Scientist: The target is the addiction module toxin RelE from Bifidobacterium: MPSEVQPLRRVVTISAFDKDAKALKKKHVDLKRMIPAITAIMNRDKNLLNGKYRDHALTGDWKGYRELHVDGDWLLVYRIEGDTLTLVLTRTGSHDDLFTSRADRKTIRSYSTASRTSLGL

The starting minibinder is: MKIYYFHVVAFKDDKFIPLEAIPVKTKEELRKKVKEAAKKYGEDEKAQLEMAEEQFEELEKSQ

Co-folded model of the target and the binder:
């Protein structure tokens, strides 16, 4: 039984995430607070994810995505591509931000084919 | 001994930009590699180190 998974190697974002982060920055949210959560995902730290970050799979139109709580009502929605060990940051913000921004079925389905941004090398 | 992966990140033009994944085994190695990466990308070395050390301590305690 494989009980261990490999740490992820890449983090990428899509334009929807970039727009969300910009909106949070305009609200004076300290985006650096996402970094420990991202690190926990990258290193597959189940204790931090299950406890502090209350990480869980999404359902319905969001099947295949996960969300965690950075703190308070601040959510990070993401997807893991296991074949390439890649973390895809998809959306971030409060429940209200995420539900009142264009999160209908067609939009959500577009996220899996969206152009990705990474400066990593 | 475990290998942990850390990211040096930029916040430019209101964007969160993941720059480089850094494999490390020890806190000493983390400090050296994070400084080098921060300098490489013109990022604030002190800020990147503070974030990385906090993360490393959290991961260690979680084990």
């Amino acid at each position: 039984m494989p009980s261990e998974v490999q740490p992820l190697r890449r983090v990428v974002t899509i334009s929807a995430f970039d727009k969300d982060a910009k909106a949070l920055k305009k609200k004076h949210v300290d985006l650096k607070r996402m970094i420990p959560a991202i690190t926990a995902i990258m290193n597959r730290d189940k204790n931090l994810l299950n406890g502090k970050y209350r990480d869980h799979a999404l359902t319905g139109d969001w099947k295949g995505y996960r969300e965690l709580h950075v703190d308070g009502d601040w959510l990070l929605v993401y997807r893991i591509e296991g074949d390439t060990l890649t973390l895809v940051l998809t959306r971030t913000g409060s429940h209200d931000d995420l539900f009142t921004s264009r999160a209908d079925r067609k939009t959500i389905r577009s996220y899996s084919t969206a152009s990705r941004t990474s400066l990593g090398l | 001994m475990k290998i942990y992966y850390f990211h040096v990140v930029a916040f430019k033009d209101d964007k969160f930009i993941p720059l480089e994944a850094i494999p490390v085994k020890t806190k000493e190695e983390l400090r050296k590699k994070v400084k080098e990466a921060a300098k490489k990308y013109g990022e604030d070395e002190k800020a990147q180190l503070e974030m990385a050390e906090e993360q490393f301590e959290e991961l260690e305690k979680s084990q």

Colleague: Every structure and binding outcome here comes from computation rather than experiment.

Scientist: How does the binder mutation D14E compare with the starting design?

Colleague: It probably matches it in predicted binding. Asp14, in a binder loop, rests against the target's Lys22 and Lys25, while the longer glutamate touches only Lys25. Both put a negative charge near lysine, which may be why little changes. The starting design remains the current lead.

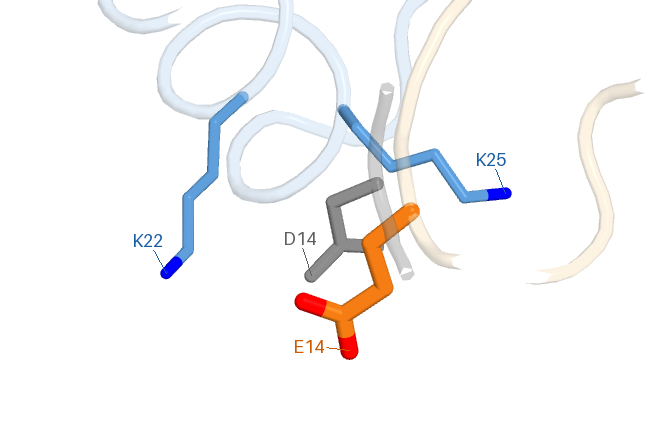
D14E beside target Lys22 and Lys25, with the old side chain in gray, the new one in orange and target residues in blue. Only one of the repeated predictions is pictured each time, with dashes for its possible hydrogen bonds; the discussion ignores those that don't recur across predictions.

Scientist: Is there any binding benefit from F11W?

Colleague: No predicted benefit, and no harm. Phe11, on the binder's first strand, lies against target Leu31, Lys32 and Ile35. Tryptophan trades Ile35 for Met34, and binder Gln63 gains a hydrogen bond to target Asp45. Either aromatic ring seems to suit this largely hydrophobic patch, and Phe11 stays.

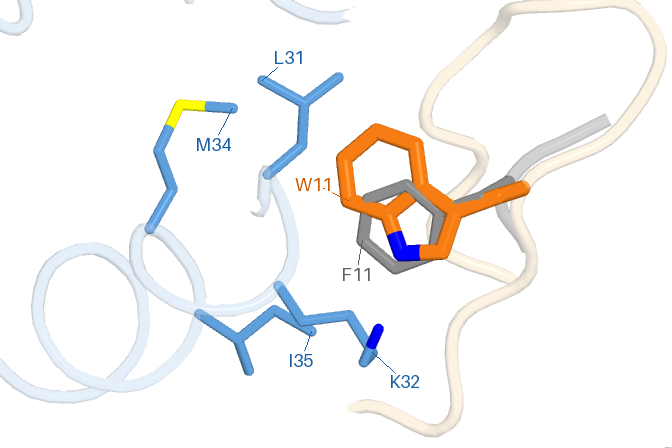
F11W with target Leu31, Lys32, Met34 and Ile35.

Scientist: What would you expect from A21V?

Colleague: Expect much stronger binding. Ala21, on the binder's second strand, only grazes target Arg9. Valine reaches Arg9, Arg10 and Met42, probably filling space that alanine leaves empty, and its branched shape suits a strand. Among the shifts elsewhere, binder His7 picks up target Ile38, and binder Phe16 exchanges target Leu89 for Leu31. This mutant becomes the current lead.

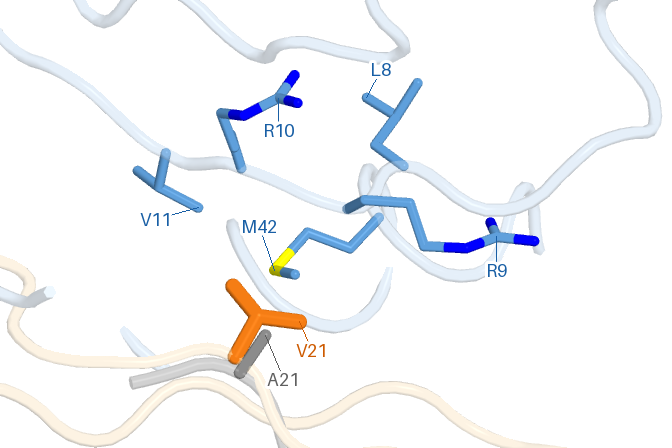
A21V with target Leu8, Arg9, Arg10, Val11 and Met42.

Scientist: How does Y5D fare against the current lead?

Colleague: It is predicted to fall far behind. Tyr5, on the binder's first strand, sits against target Pro7 and Arg9, hydrogen-bonds to Arg9 and makes a backbone hydrogen bond with Asn43. Aspartate merely brushes Asn43. The binder shifts position: its His7 now meets Asn43, but its Val9 loses target Ile35. The tyrosine appears to be an anchor that a short, charged side chain cannot replace, and it stays.

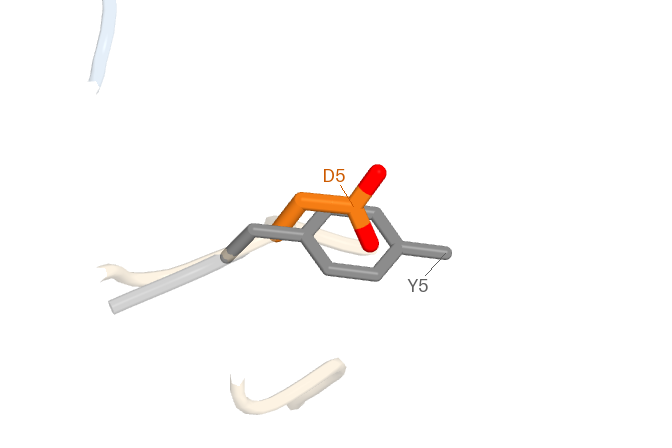
Y5D, with the old binder laid onto the new pose.

Scientist: Does L19F bring any binding benefit?

Colleague: None, it's a predicted liability. On the binder's second strand, both leucine and phenylalanine touch target Leu119. The losses come elsewhere, as binder Asp14, Pro18 and Val21 part from target Lys25, Thr13 and Arg10, respectively. The bulkier ring may disturb how the strand sits. Leu19 is kept.

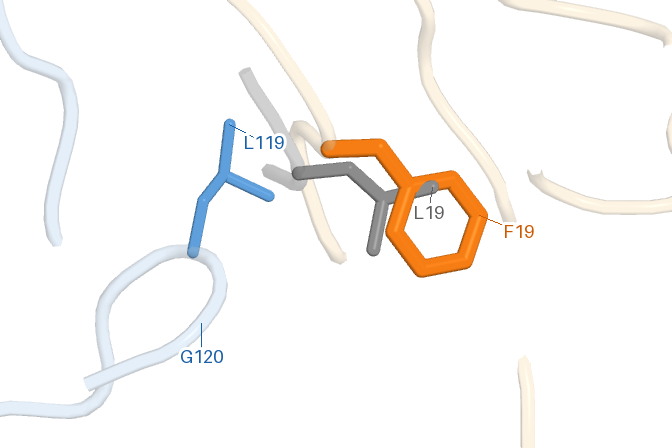
L19F beside target Leu119 and Gly120.

Scientist: What should happen to binding with F16G?

Colleague: Expect it to be much weaker. Phe16, on the binder's second strand, nestles among target Phe17, Leu31, Met34, Ile35 and Ile38. Glycine makes no lasting contact there, and the binder's contacts with target Lys25, Thr13 and Arg10 slip again. Leaving this hydrophobic patch uncovered is the likely cost, perhaps along with a floppier strand. The current lead keeps Phe16.

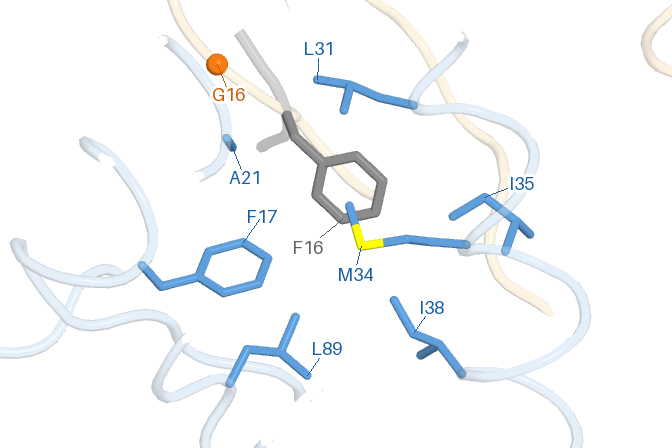
F16G with target residues including Phe17, Leu31, Met34, Ile35 and Ile38.

Scientist: How does K40A measure up to the current lead?

Colleague: The two are predicted to be about level. Lys40, in the binder's first helix, only skims target Leu121, and alanine has no stable contact. Binder Tyr41 also loses Leu121, and binder Gln63 loses its hydrogen bond to target Asp45, so these contacts seem to matter little. The mutation is not carried forward.

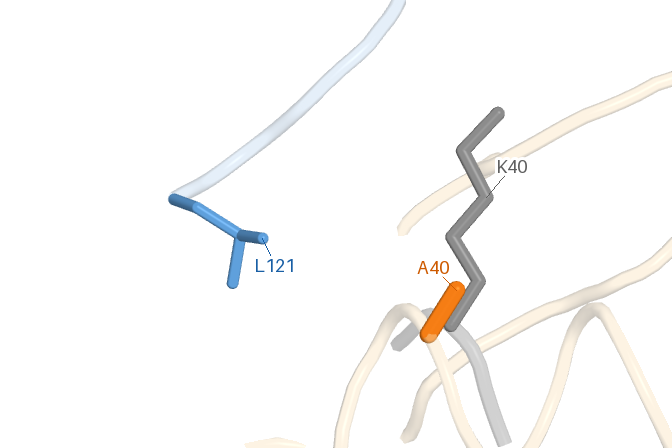
K40A near target Leu121.

Scientist: Any gain in binding from H7L?

Colleague: Yes, a large predicted gain. His7, on the binder's first strand, touches target Val11, Ile38 and Met42. Leucine keeps Val11 and Met42, while binder Phe16 regains target Leu89 and binder Gln55 reaches target Ile35. Since leucine itself adds no partner, the gain may come from better chemistry: histidine has polar nitrogens that are costly to bury among hydrophobic side chains. H7L joins A21V in the current lead.

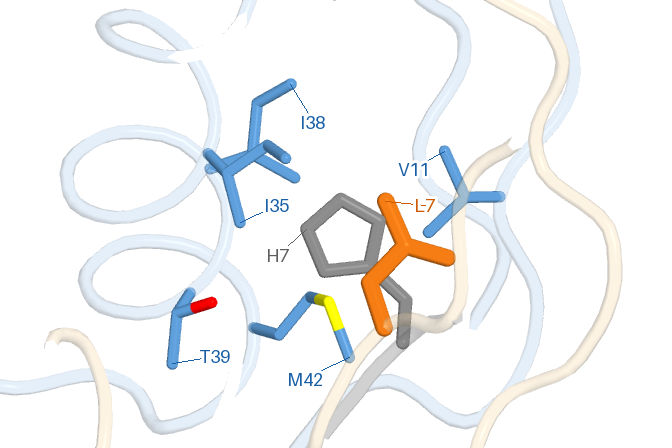
H7L with target Val11, Ile35, Ile38, Thr39 and Met42.

Scientist: What would you expect if the binder carried F16M?

Colleague: Expect roughly unchanged binding. Methionine holds on to target Phe17 and Ile38 but gives up the ring's contacts with Leu31, Met34, Ile35 and Leu89. Meanwhile binder Lys15 meets target Asp18, and binder Pro18 forms a backbone hydrogen bond with target Leu119. Those additions may compensate, and methionine, unlike glycine, still puts hydrophobic bulk into the patch. Phe16 stays.

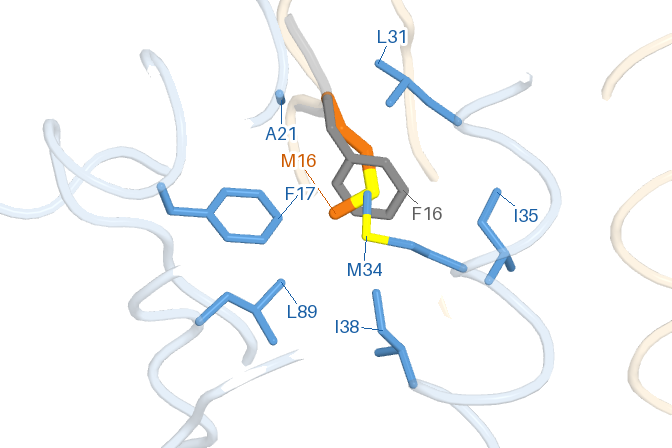
F16M with target residues including Phe17, Met34, Ile38 and Leu89.

Scientist: How does P18F compare with the current lead?

Colleague: It is predicted to underperform it. Pro18, on the binder's second strand, lies against target Val11 and Thr13. Phenylalanine keeps both and extends to Ile38 and Leu89, but binder Phe16 loses those very residues, and binder Phe11 loses target Ile35. The new ring seems to compete with its neighbors for surface they already cover. Pro18 is retained.

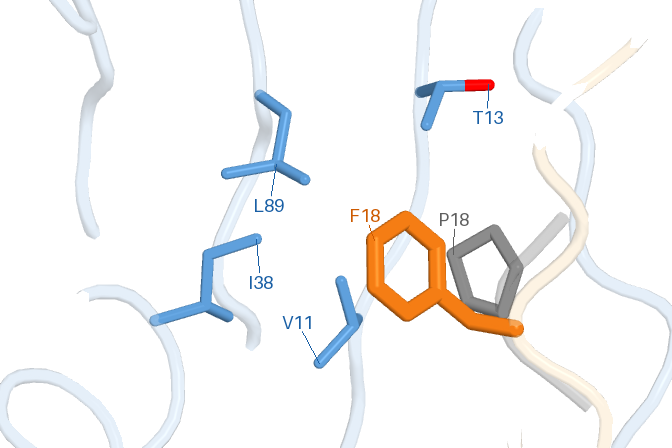
P18F with target Val11, Thr13, Ile38 and Leu89.

Scientist: Does binding benefit from L19N?

Colleague: Neither benefit nor harm is predicted. Binder Leu19 touches target Leu119 and shares a backbone hydrogen bond with Gly120. Asparagine keeps neither, though binder Phe6 gains contact with target Thr39. Taken with L19F, this suggests that position 19 tolerates lost contacts better than added bulk. The current lead is unchanged.

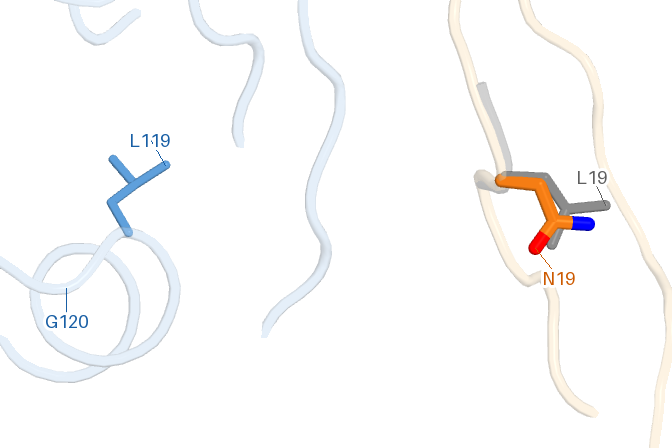
L19N beside target Leu119 and Gly120.

Scientist: What would D14W do to binding?

Colleague: Expect it to stay about the same. Tryptophan in this binder loop keeps aspartate's contacts with target Lys22 and Lys25 and adds Lys26. A ring lying along lysine side chains may simply make up for the lost charge attraction, or the position may contribute little either way. Asp14 remains.

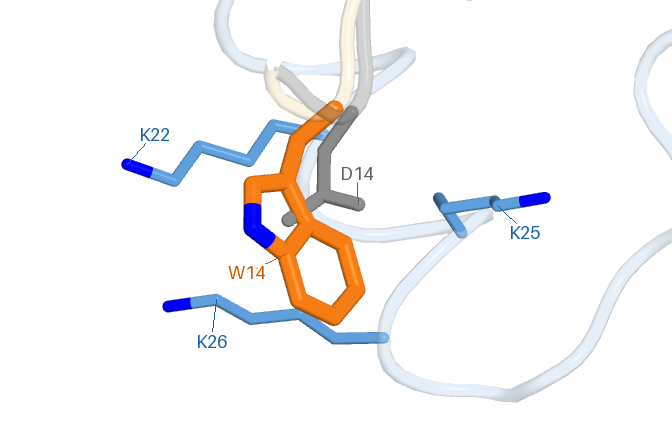
D14W with target Lys22, Lys25 and Lys26.

Scientist: How does K25E, at the binder's own Lys25, compare with the current lead?

Colleague: It is predicted to match it. Neither lysine nor glutamate at this loop position keeps in contact with the target, which probably explains why the charge reversal is tolerated. Binder Phe6 again picks up target Thr39, to no evident effect. The mutation is left out.

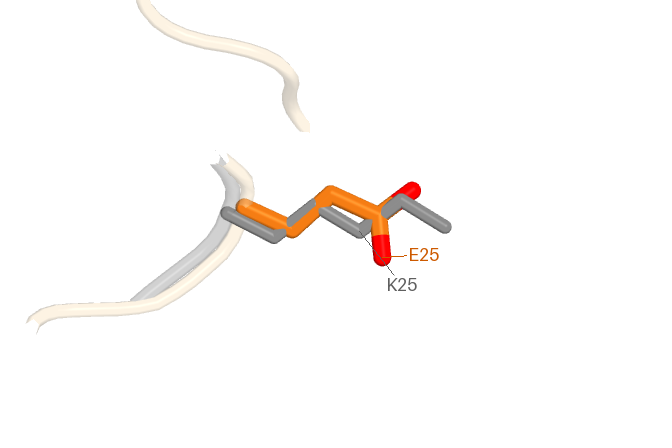
K25E in a loop of the binder.

Scientist: Is there any binding advantage to E58G?

Colleague: No predicted advantage, and no penalty. Glu58, in the binder's second helix, leans on target Leu48 and forms a salt bridge with Lys52, and glycine loses both. Salt bridges near solvent often add little net stability because water competes for the charges, which could be the case here. Glu58 stays.

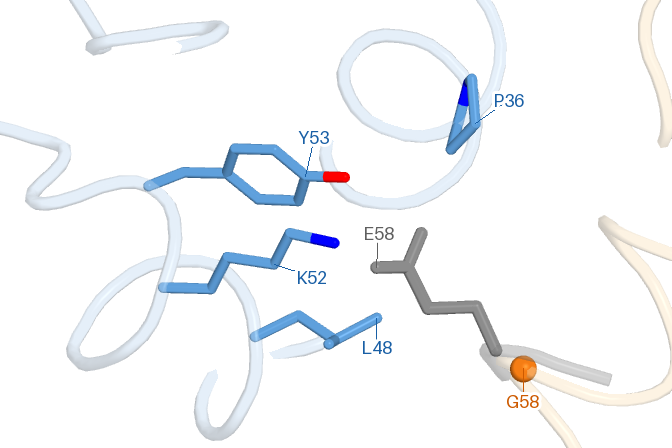
E58G with target Pro36, Leu48, Lys52 and Tyr53.

Scientist: What do you expect from F6Y?

Colleague: Expect weaker binding, most likely. On the binder's first strand, phenylalanine and tyrosine both make only glancing contact with target Met42. Binder Leu59 loses target Asn43, but the contacts say little about why. The added hydroxyl might be unwelcome within the binder's own fold. This mutant is set aside.

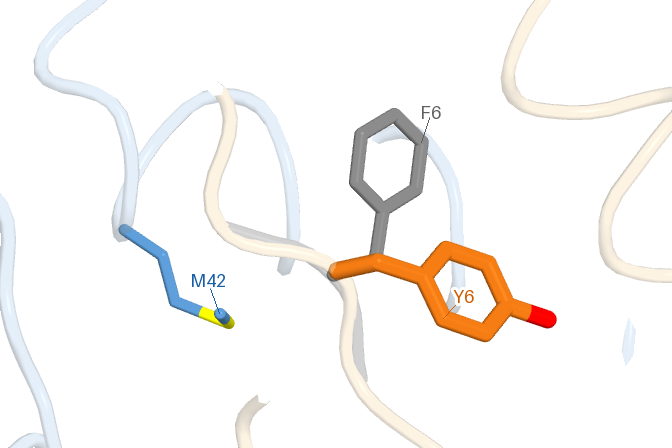
F6Y near target Met42.

Scientist: How does F6I fare against the current lead?

Colleague: It is predicted to outperform it. Isoleucine, like phenylalanine, scarcely reaches target Met42, and binder Leu19 loses target Leu119, so the contacts don't explain the gain. A branched, nonpolar side chain may steady the strand or fit the binder's fold better than either ring. This mutant becomes the current lead.

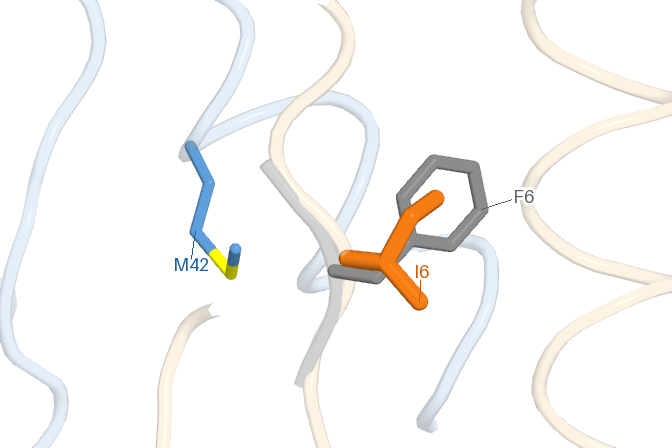
F6I near target Met42.

Scientist: Which design comes out best overall?

Colleague: The one carrying A21V, H7L and F6I. It ranks far above the start in predicted binding, and its interface is modelled with confidence. Its sequence is: MKIYYILVVAFKDDKFIPLEVIPVKTKEELRKKVKEAAKKYGEDEKAQLEMAEEQFEELEKSQ

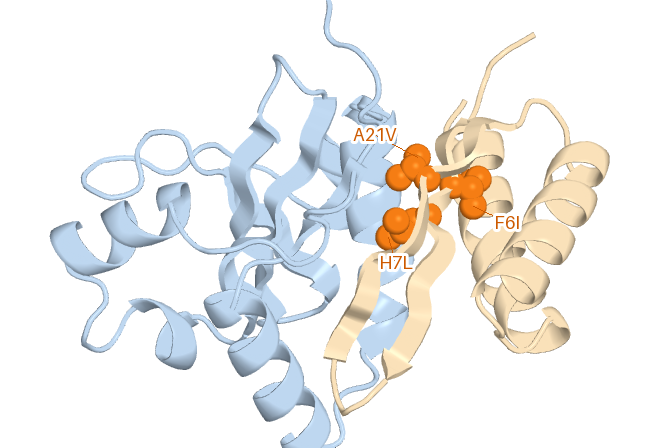
The final complex, with the target in pale blue, the binder in pale orange and the side chains changed by F6I, H7L and A21V as orange spheres.

Scientist: So what does this target want from a binder?

Colleague: The predictions favor well-fitted hydrophobic side chains along the binder's strands. That means leucine at position 7 against target Val11 and Met42, valine at 21 against target Arg9 and Met42, and phenylalanine or methionine at 16 against target Phe17 and Ile38. They also favor tyrosine at 5, which both rests on target Arg9 and hydrogen-bonds to it. Position 11 accepts phenylalanine or tryptophan, and position 6 does best with isoleucine, probably for indirect reasons.

The binder's second helix adds hydrogen bonds from Gln55 to target Thr39 and from Ser62 to target Asp45, though no mutant tests their worth. Binder positions 14, 25, 40 and 58 tolerate the mutations tried, even the loss of a salt bridge. What the predictions disfavor most is stripping the large side chains from positions 5 and 16, followed by phenylalanine at 18 or 19 and tyrosine at 6.